The starting design was a nanobody of 124 residues, modelled against a bacterial FeoA domain protein.

Target sequence: MPLTFAATGEVNTIKAVRGRNETVRFLESMGFVEGAAITVVSKLAGNLIVNVKDARVALNKDLASKIMI

Starting nanobody: QVQLQESGGGLVQAGGSLRLSCAASEHTYGIFQMGWFRQAPGKEREFVAAIVLSDGDTYYADSVKGRFTISRDNAKRTQYLQMSSLKPEDTAVYYCAALYWDPSRKYGGGKIYWGQGTQVTVSS

Backbone model:
Amino acid sequence: MPLTFAATGEVNTIKAVRGRNETVRFLESMGFVEGAAITVVSKLAGNLIVNVKDARVALNKDLASKIMI
Amino acid sequence: QVQLQESGGGLVQAGGSLRLSCAASEHTYGIFQMGWFRQAPGKEREFVAAIVLSDGDTYYADSVKGRFTISRDNAKRTQYLQMSSLKPEDTAVYYCAALYWDPSRKYGGGKIYWGQGTQVTVSS
């Protein structure tokens, strides 16, 4: 399912990253790769705040919808 | 408030097809993503399919890939779930979901609105 449907505080595993090549490369460079653990911390102001690889990252909802869990 | 109304559920034989509809009553401007979930008796609600309204991208649970298709008619504010090659294991109450962010609130959180559910029963 898209990351945007995840419950906050629940640990998930990334299955895939979708989208245009530049979007996929950008997200992968930030640590969003298949098999990585990810947790949604909050859904605020059209953004998801997430933990990935011990980093807290803010993602626009459109980018977050490209991350499959 | 976003109100969601599902329709199209029913009894169908295994191998059959069914199309579910979910209409939003109003205020679709803040809806970012629509989806379908299902719940069989004694089981947790599980994800089935989603569509992102901004780009039309679709996503499916592995259990329904190749058999189910989600689509949307923006003019009618309606999404559809076309179900094909139905199995008894697809028997569940199907819920429409809308992921909404209030565009007038800078710090408002995302909300999921749920429909009432429609029963799908697949007999052998």

Residues are numbered sequentially along each chain, not by an antibody scheme. All structures and outcomes here were computed with a structural model, so the effects are plausible predictions that no measurement has verified.

The nanobody sat against three regions of the target. Its Gln33, Phe37, Phe47, Ala50, Ala97, Leu99 and Ile112 surrounded the target's N-terminal stretch, chiefly Pro2, Thr4 and Phe5. In CDR2, Asp55 and Asp57 formed salt bridges with target Lys66, while Tyr59 lay against target Pro2, Arg18 and Met68. In CDR3, the backbones of Gly108 and Gly110 hydrogen-bonded to those of target Ala45 and Lys43, with Trp101 resting alongside. Every mutation below was made in the nanobody, on the best design so far.

The first mutant, Trp101Glu, ranked lower than the start. The CDR3 tryptophan had covered target Lys43, Ala45, Gly46, Leu48 and Lys61. Glutamate gained a salt bridge with that Lys61 and a hydrogen bond to the Gly46 backbone, but lost Lys43 and Leu48. An exposed charge pair probably could not replace the surface buried by a broad ring.

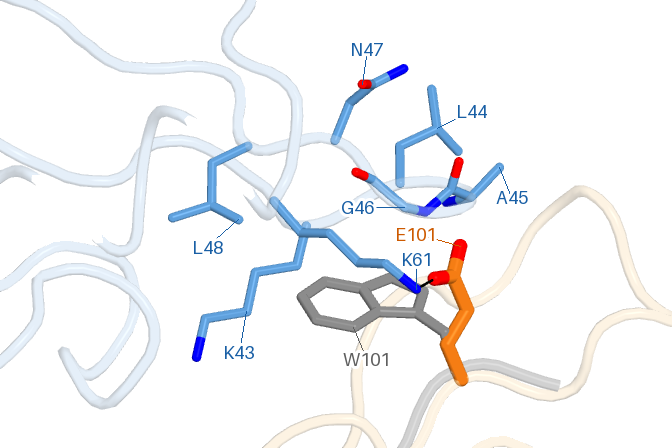
Trp101Glu beside target Lys43, Gly46, Leu48 and Lys61, with the old side chain gray, the new one orange and the target's residues blue. Each close-up shows one of several predicted models, with close polar atoms joined by dashes; the text follows the consensus of the predictions, so the two can differ.

Ile112Val left the ranking about where it was. Valine, one carbon smaller, still touched target Phe5 from CDR3, so the extra carbon seemed dispensable.

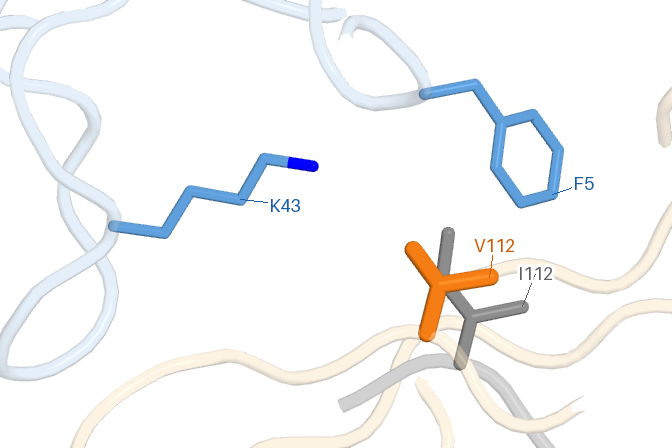
Ile112Val with target Phe5 and Lys43.

Met34Trp/Gly35Leu/Gly108Arg/Ile112Met ranked far lower, and the model could not place the mutant reliably. Met34 and Gly35 in CDR1 had only grazed target Phe5, while Gly108 had bonded to the target's Ala45 backbone. The added bulk may have crowded the fold or the interface, but no single mutation could be blamed.

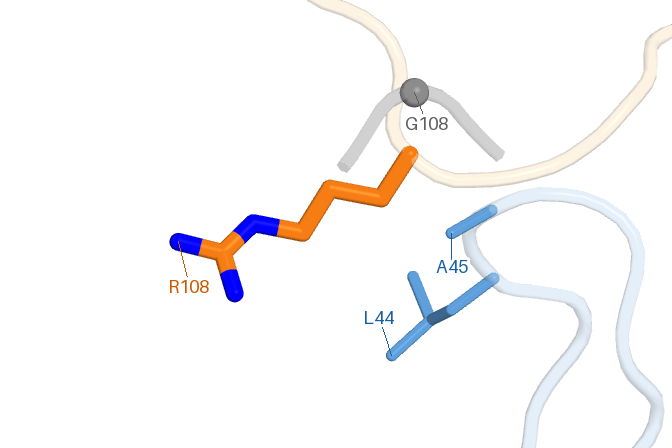
Gly108Arg near target Leu44 and Ala45, with the mutant laid onto the earlier design's pose.

Phe32Glu/Lys106Tyr/Gly110Ser ranked lower, also with an uncertain placement. Phe32 in CDR1 had leaned on Lys61, Asp62 and Ser65 of a target helix, Lys106 had brushed target Ala45, and Gly110 had bonded to target Lys43. Trading a ring for a negative charge near that aspartate may have been costly, although the new contacts were unknown.

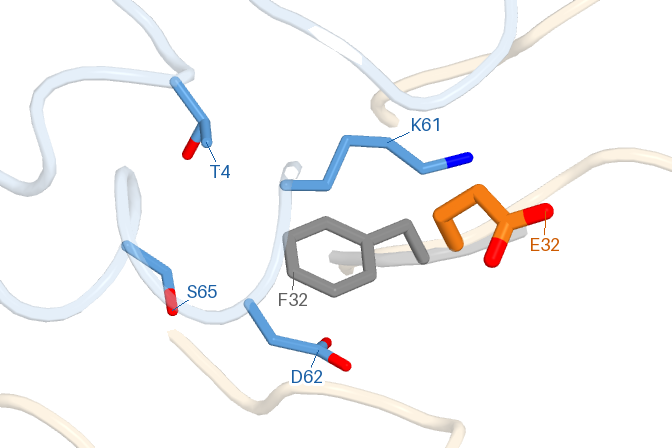
Phe32Glu with target Thr4, Lys61, Asp62 and Ser65.

Tyr59His/Gly108Ser/Gly110Ile ranked higher and became the best design so far. Histidine kept the contacts with target Pro2 and Met68, and hydrogen-bonded to target Arg18 in place of the Ser65 backbone. Both CDR3 backbone bonds survived, and Ile110 added side-chain contact with target Lys43 and Gly46. Filling space that glycine had left empty was a plausible benefit, as was a less flexible loop, but the mutations were not separated.

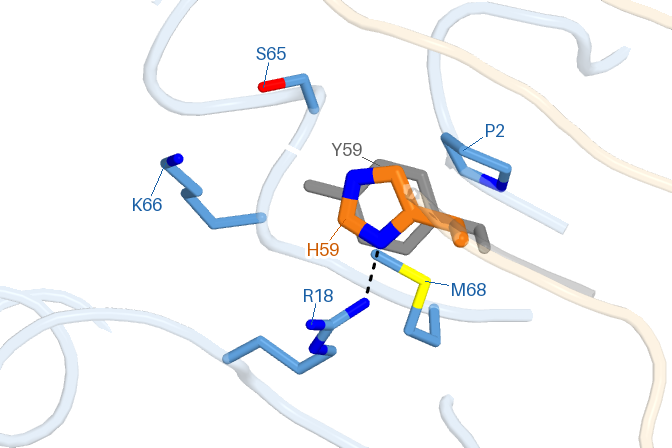
Tyr59His among target Pro2, Arg18, Ser65 and Met68.

On this new background, Gln33Met/Trp101His/Tyr107Trp/Ile110Tyr ranked lower. Met33 in CDR1 touched target Pro2, Phe5 and Ser65 but lacked glutamine's hydrogen bond to target Thr4. His101 kept only target Ala45, and Trp107 remained peripheral. Tyr110 reached the target's Thr4 backbone and Leu48 but gave up the backbone bond to its Lys43. Any of these losses could have contributed.

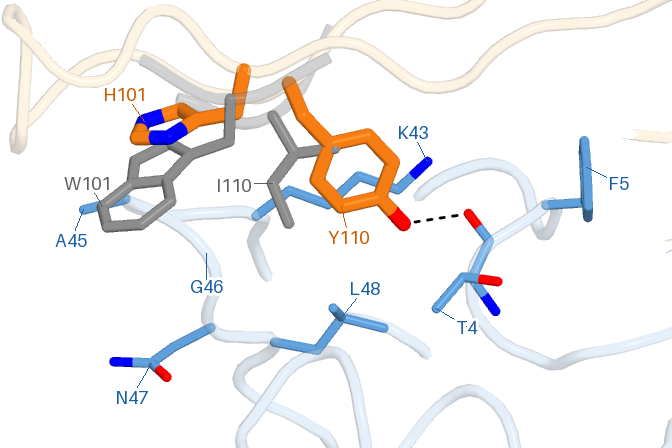
Ile110Tyr and Trp101His with target Thr4, Lys43, Ala45 and Leu48.

With Val52Asp the design ranked higher, and the mutation was carried forward. The CDR2 valine had scarcely reached target Ser65, whereas aspartate formed a salt bridge with target Lys66, joining the nanobody's Asp55 and Asp57. Because it was made alone, the gain belonged to this mutation, most likely because an underused nonpolar side chain became a partner for a positive charge.

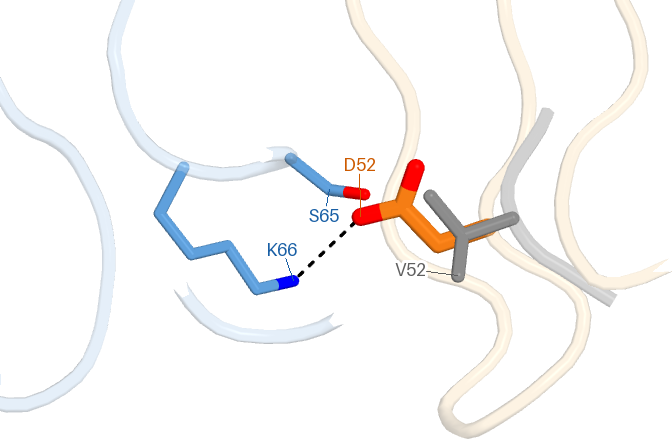
Val52Asp beside target Ser65 and Lys66.

The reversion His59Tyr ranked about level with the best design so far, so histidine stayed. Tyrosine lay against target Pro2, Arg18 and Met68 and hydrogen-bonded to target Lys66, while the nanobody's Asp57 lost a salt bridge it had been making with Arg18. The rings appeared interchangeable, suggesting that the earlier gain with histidine had come from the accompanying CDR3 mutations.

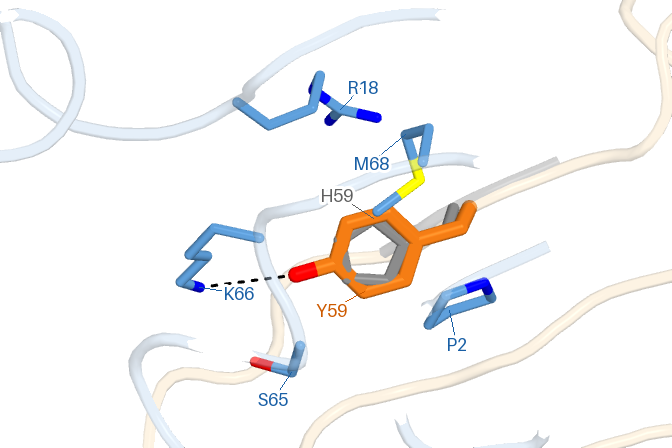
His59Tyr with target Pro2, Arg18, Lys66 and Met68.

His59Tyr/Lys106Pro/Ile112Thr also made little difference to the ranking and was not kept. Tyr59 behaved as before, and Pro106, like lysine, only skimmed target Ala45 and Gly46. Thr112 lost steady contact with target Phe5, which suggested that this contact mattered little.

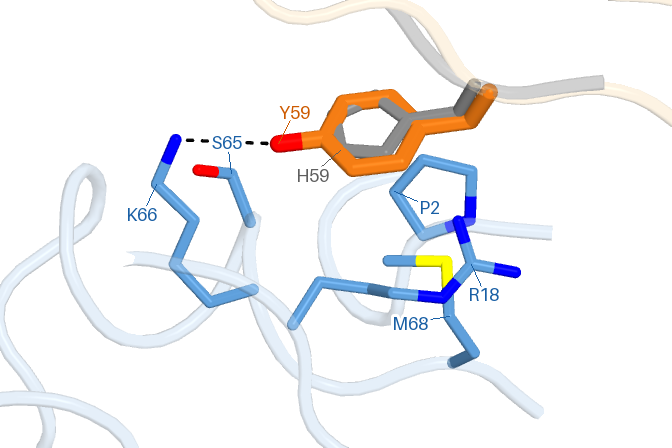
His59Tyr near target Arg18, Lys66 and Met68.

Ile112Lys likewise ranked about the same. Lysine still lay against target Phe5, presumably through its hydrocarbon stem, and added a hydrogen bond to that residue's backbone. An extra hydrogen bond need not help, since polar groups must shed water to form it.

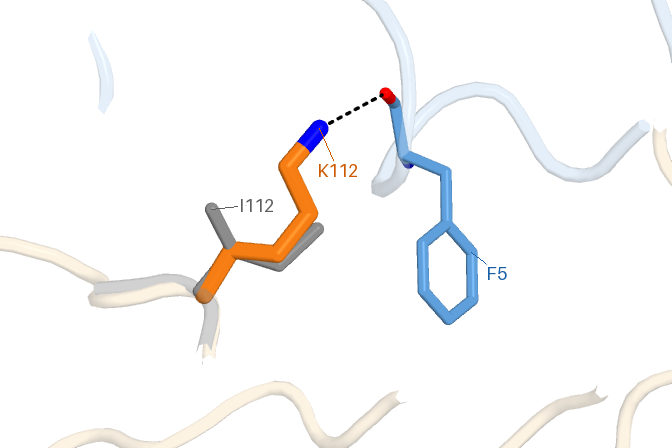
Ile112Lys next to target Phe5.

For Gln33Leu/His59Tyr/Tyr107Asn, the ranking again held steady and nothing was carried forward. Leu33 exchanged the hydrogen bond to target Thr4 for contact with target Pro2, while keeping Phe5. Tyr59 repeated its earlier contacts, Asn107 stayed at the edge, and the nanobody's Thr58 lost its backbone bond to target Arg18. Nonpolar contact may have compensated for the lost bonds.

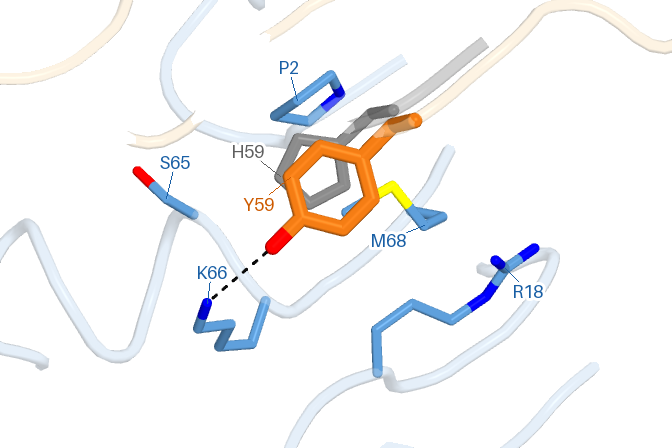
His59Tyr with target Pro2, Arg18, Ser65 and Lys66.

Phe32Ile/Met34Pro/Tyr107Phe ranked far lower. Ile32 still touched target Lys61, Pro34 lost a marginal contact with target Phe5, and Phe107 remained at the fringe, so the contacts did not explain the size of the drop. Proline lacks a backbone NH and restricts the chain's shape, and at position 34 it may have disturbed the strand leaving CDR1.

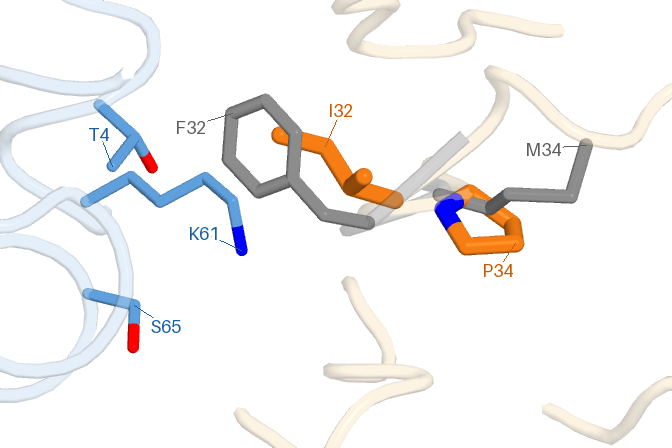
Phe32Ile and Met34Pro with target Thr4, Lys61 and Ser65.

Ser54Phe/Asp57Glu/Trp101Pro/Tyr107Phe also ranked far lower, with no dependable arrangement of the complex. Ser54 had sat near target Asp62, Asp57 had bridged target Arg18 and Lys66, and Trp101 had covered target Ala45, Gly46 and Lys61. Losing the tryptophan was a likely factor, given the glutamate mutant, but the CDR2 mutations could also have contributed.

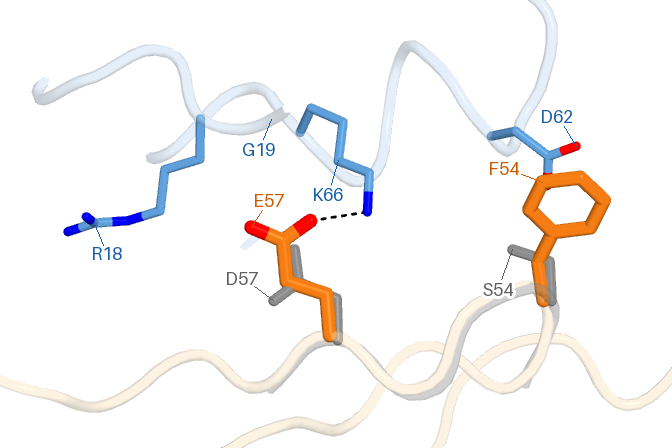
Asp57Glu and Ser54Phe with target Arg18, Asp62 and Lys66.

Gln33Asn, which shortened the side chain by one carbon, ranked lower. Asparagine kept the contacts with target Thr4 and Phe5 and even added a hydrogen bond to target Ser65. The nanobody's Thr58 lost its bond to target Arg18, but that had been tolerated in the Leu33 mutant. The contacts gave no clear explanation, though a short polar side chain may have filled this site less well.

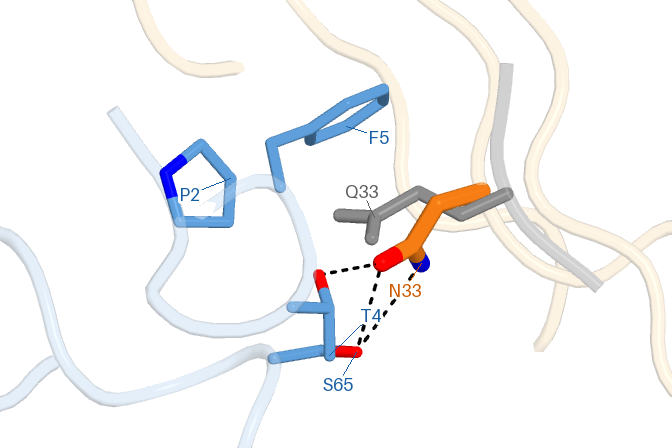
Gln33Asn among target Pro2, Thr4, Phe5 and Ser65.

His59Tyr/Leu99Ala/Lys106Pro/Gly109Pro ranked higher, and all its mutations were kept. Pro109 settled against target Leu44, which glycine had hardly reached. Ala99 kept target Phe5 but released Thr4, which the nanobody's Phe32 now touched, and Gln33 gained a hydrogen bond to the target's Ser65 backbone. Tyr59 again bonded to target Lys66, and Pro106 stayed peripheral. Since those two had appeared in a mutant that ranked level, Ala99 and Pro109 were the likelier contributors, perhaps by making room and stiffening CDR3.

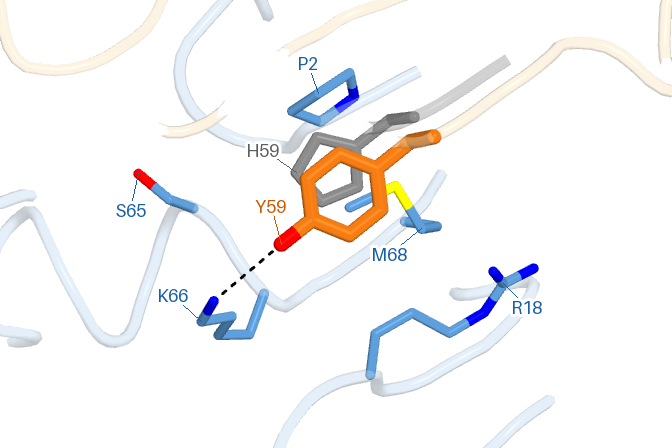
His59Tyr beside target Arg18, Lys66 and Met68.

Met34Leu/Ser108Phe/Ile110Tyr ranked lower than this new best design. Leu34 remained marginal, but Phe108 and Tyr110 lost the backbone bonds to target Ala45 and Lys43, and Gln33 lost contact with target Ser65. Tyr110 again reached target Thr4 and Leu48. The large rings probably pulled CDR3 out of its backbone pairing.

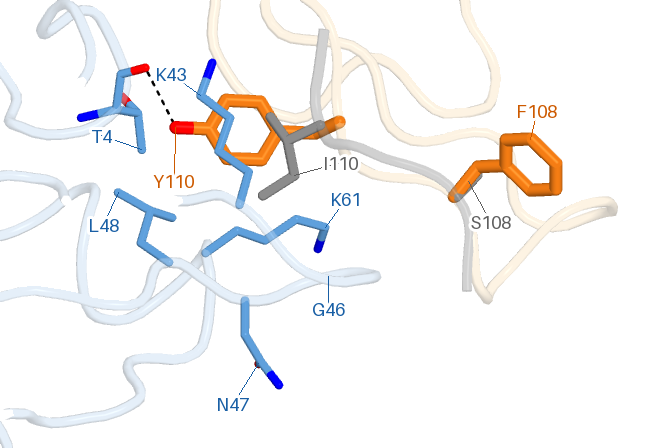
Ile110Tyr and Ser108Phe with target Thr4, Lys43, Gly46 and Leu48.

Gln33Ser/Asp52Asn/Ser108Gly/Ile110Leu ranked far lower. Gly108 and Leu110 preserved the backbone bonds, with leucine touching target Leu44 instead of Asn47. However, Ser33 kept only target Phe5, and Asn52 traded the salt bridge with target Lys66 for a hydrogen bond to Ser65. The earlier single mutants made positions 33 and 52 the likeliest sources of the drop.

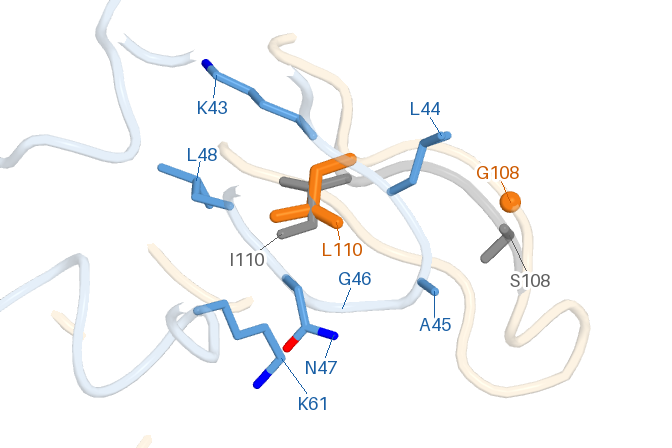
Ile110Leu and Ser108Gly with target Lys43, Leu44, Ala45 and Asn47.

The best design overall therefore carried Val52Asp/Leu99Ala/Lys106Pro/Gly108Ser/Gly109Pro/Gly110Ile, with position 59 back at tyrosine. It ranked far higher than the start, and its interface was predicted with confidence.

Final nanobody: QVQLQESGGGLVQAGGSLRLSCAASEHTYGIFQMGWFRQAPGKEREFVAAIDLSDGDTYYADSVKGRFTISRDNAKRTQYLQMSSLKPEDTAVYYCAAAYWDPSRPYSPIKIYWGQGTQVTVSS

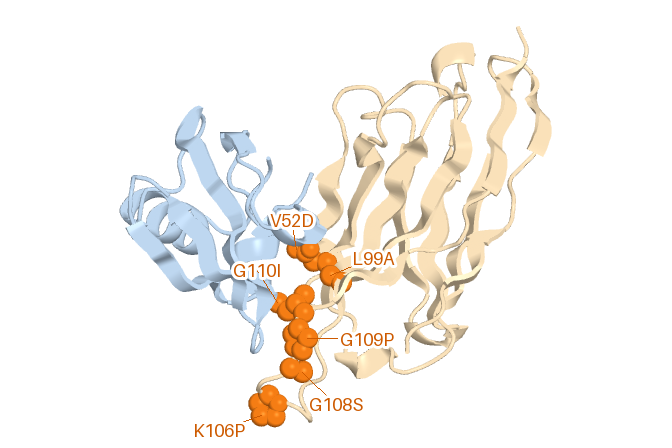
The whole final complex, with the target pale blue, the nanobody pale orange and the side chains that differ from the start as orange spheres.

The predictions favored a binder that enclosed target Pro2 and Phe5 with mostly nonpolar side chains, with Gln33 also hydrogen-bonding to target Thr4 and Ser65. They favored negative charge around target Lys66, from Asp52 alongside Asp55 and Asp57, and either tyrosine or histidine at binder position 59, by target Arg18 and Met68. Along the target's stretch from Lys43 to Leu48, they favored the broad ring of Trp101 and backbone pairing through Ser108 and Ile110, with Pro109 between them. Binder position 112 tolerated varied side chains.

The predictions disfavored shortening Gln33 to asparagine and replacing Trp101 with glutamate. On weaker evidence, from combined mutations, they also argued against removing the charge at binder position 52, replacing Phe32 or Met34, and placing bulky rings at 108 or 110.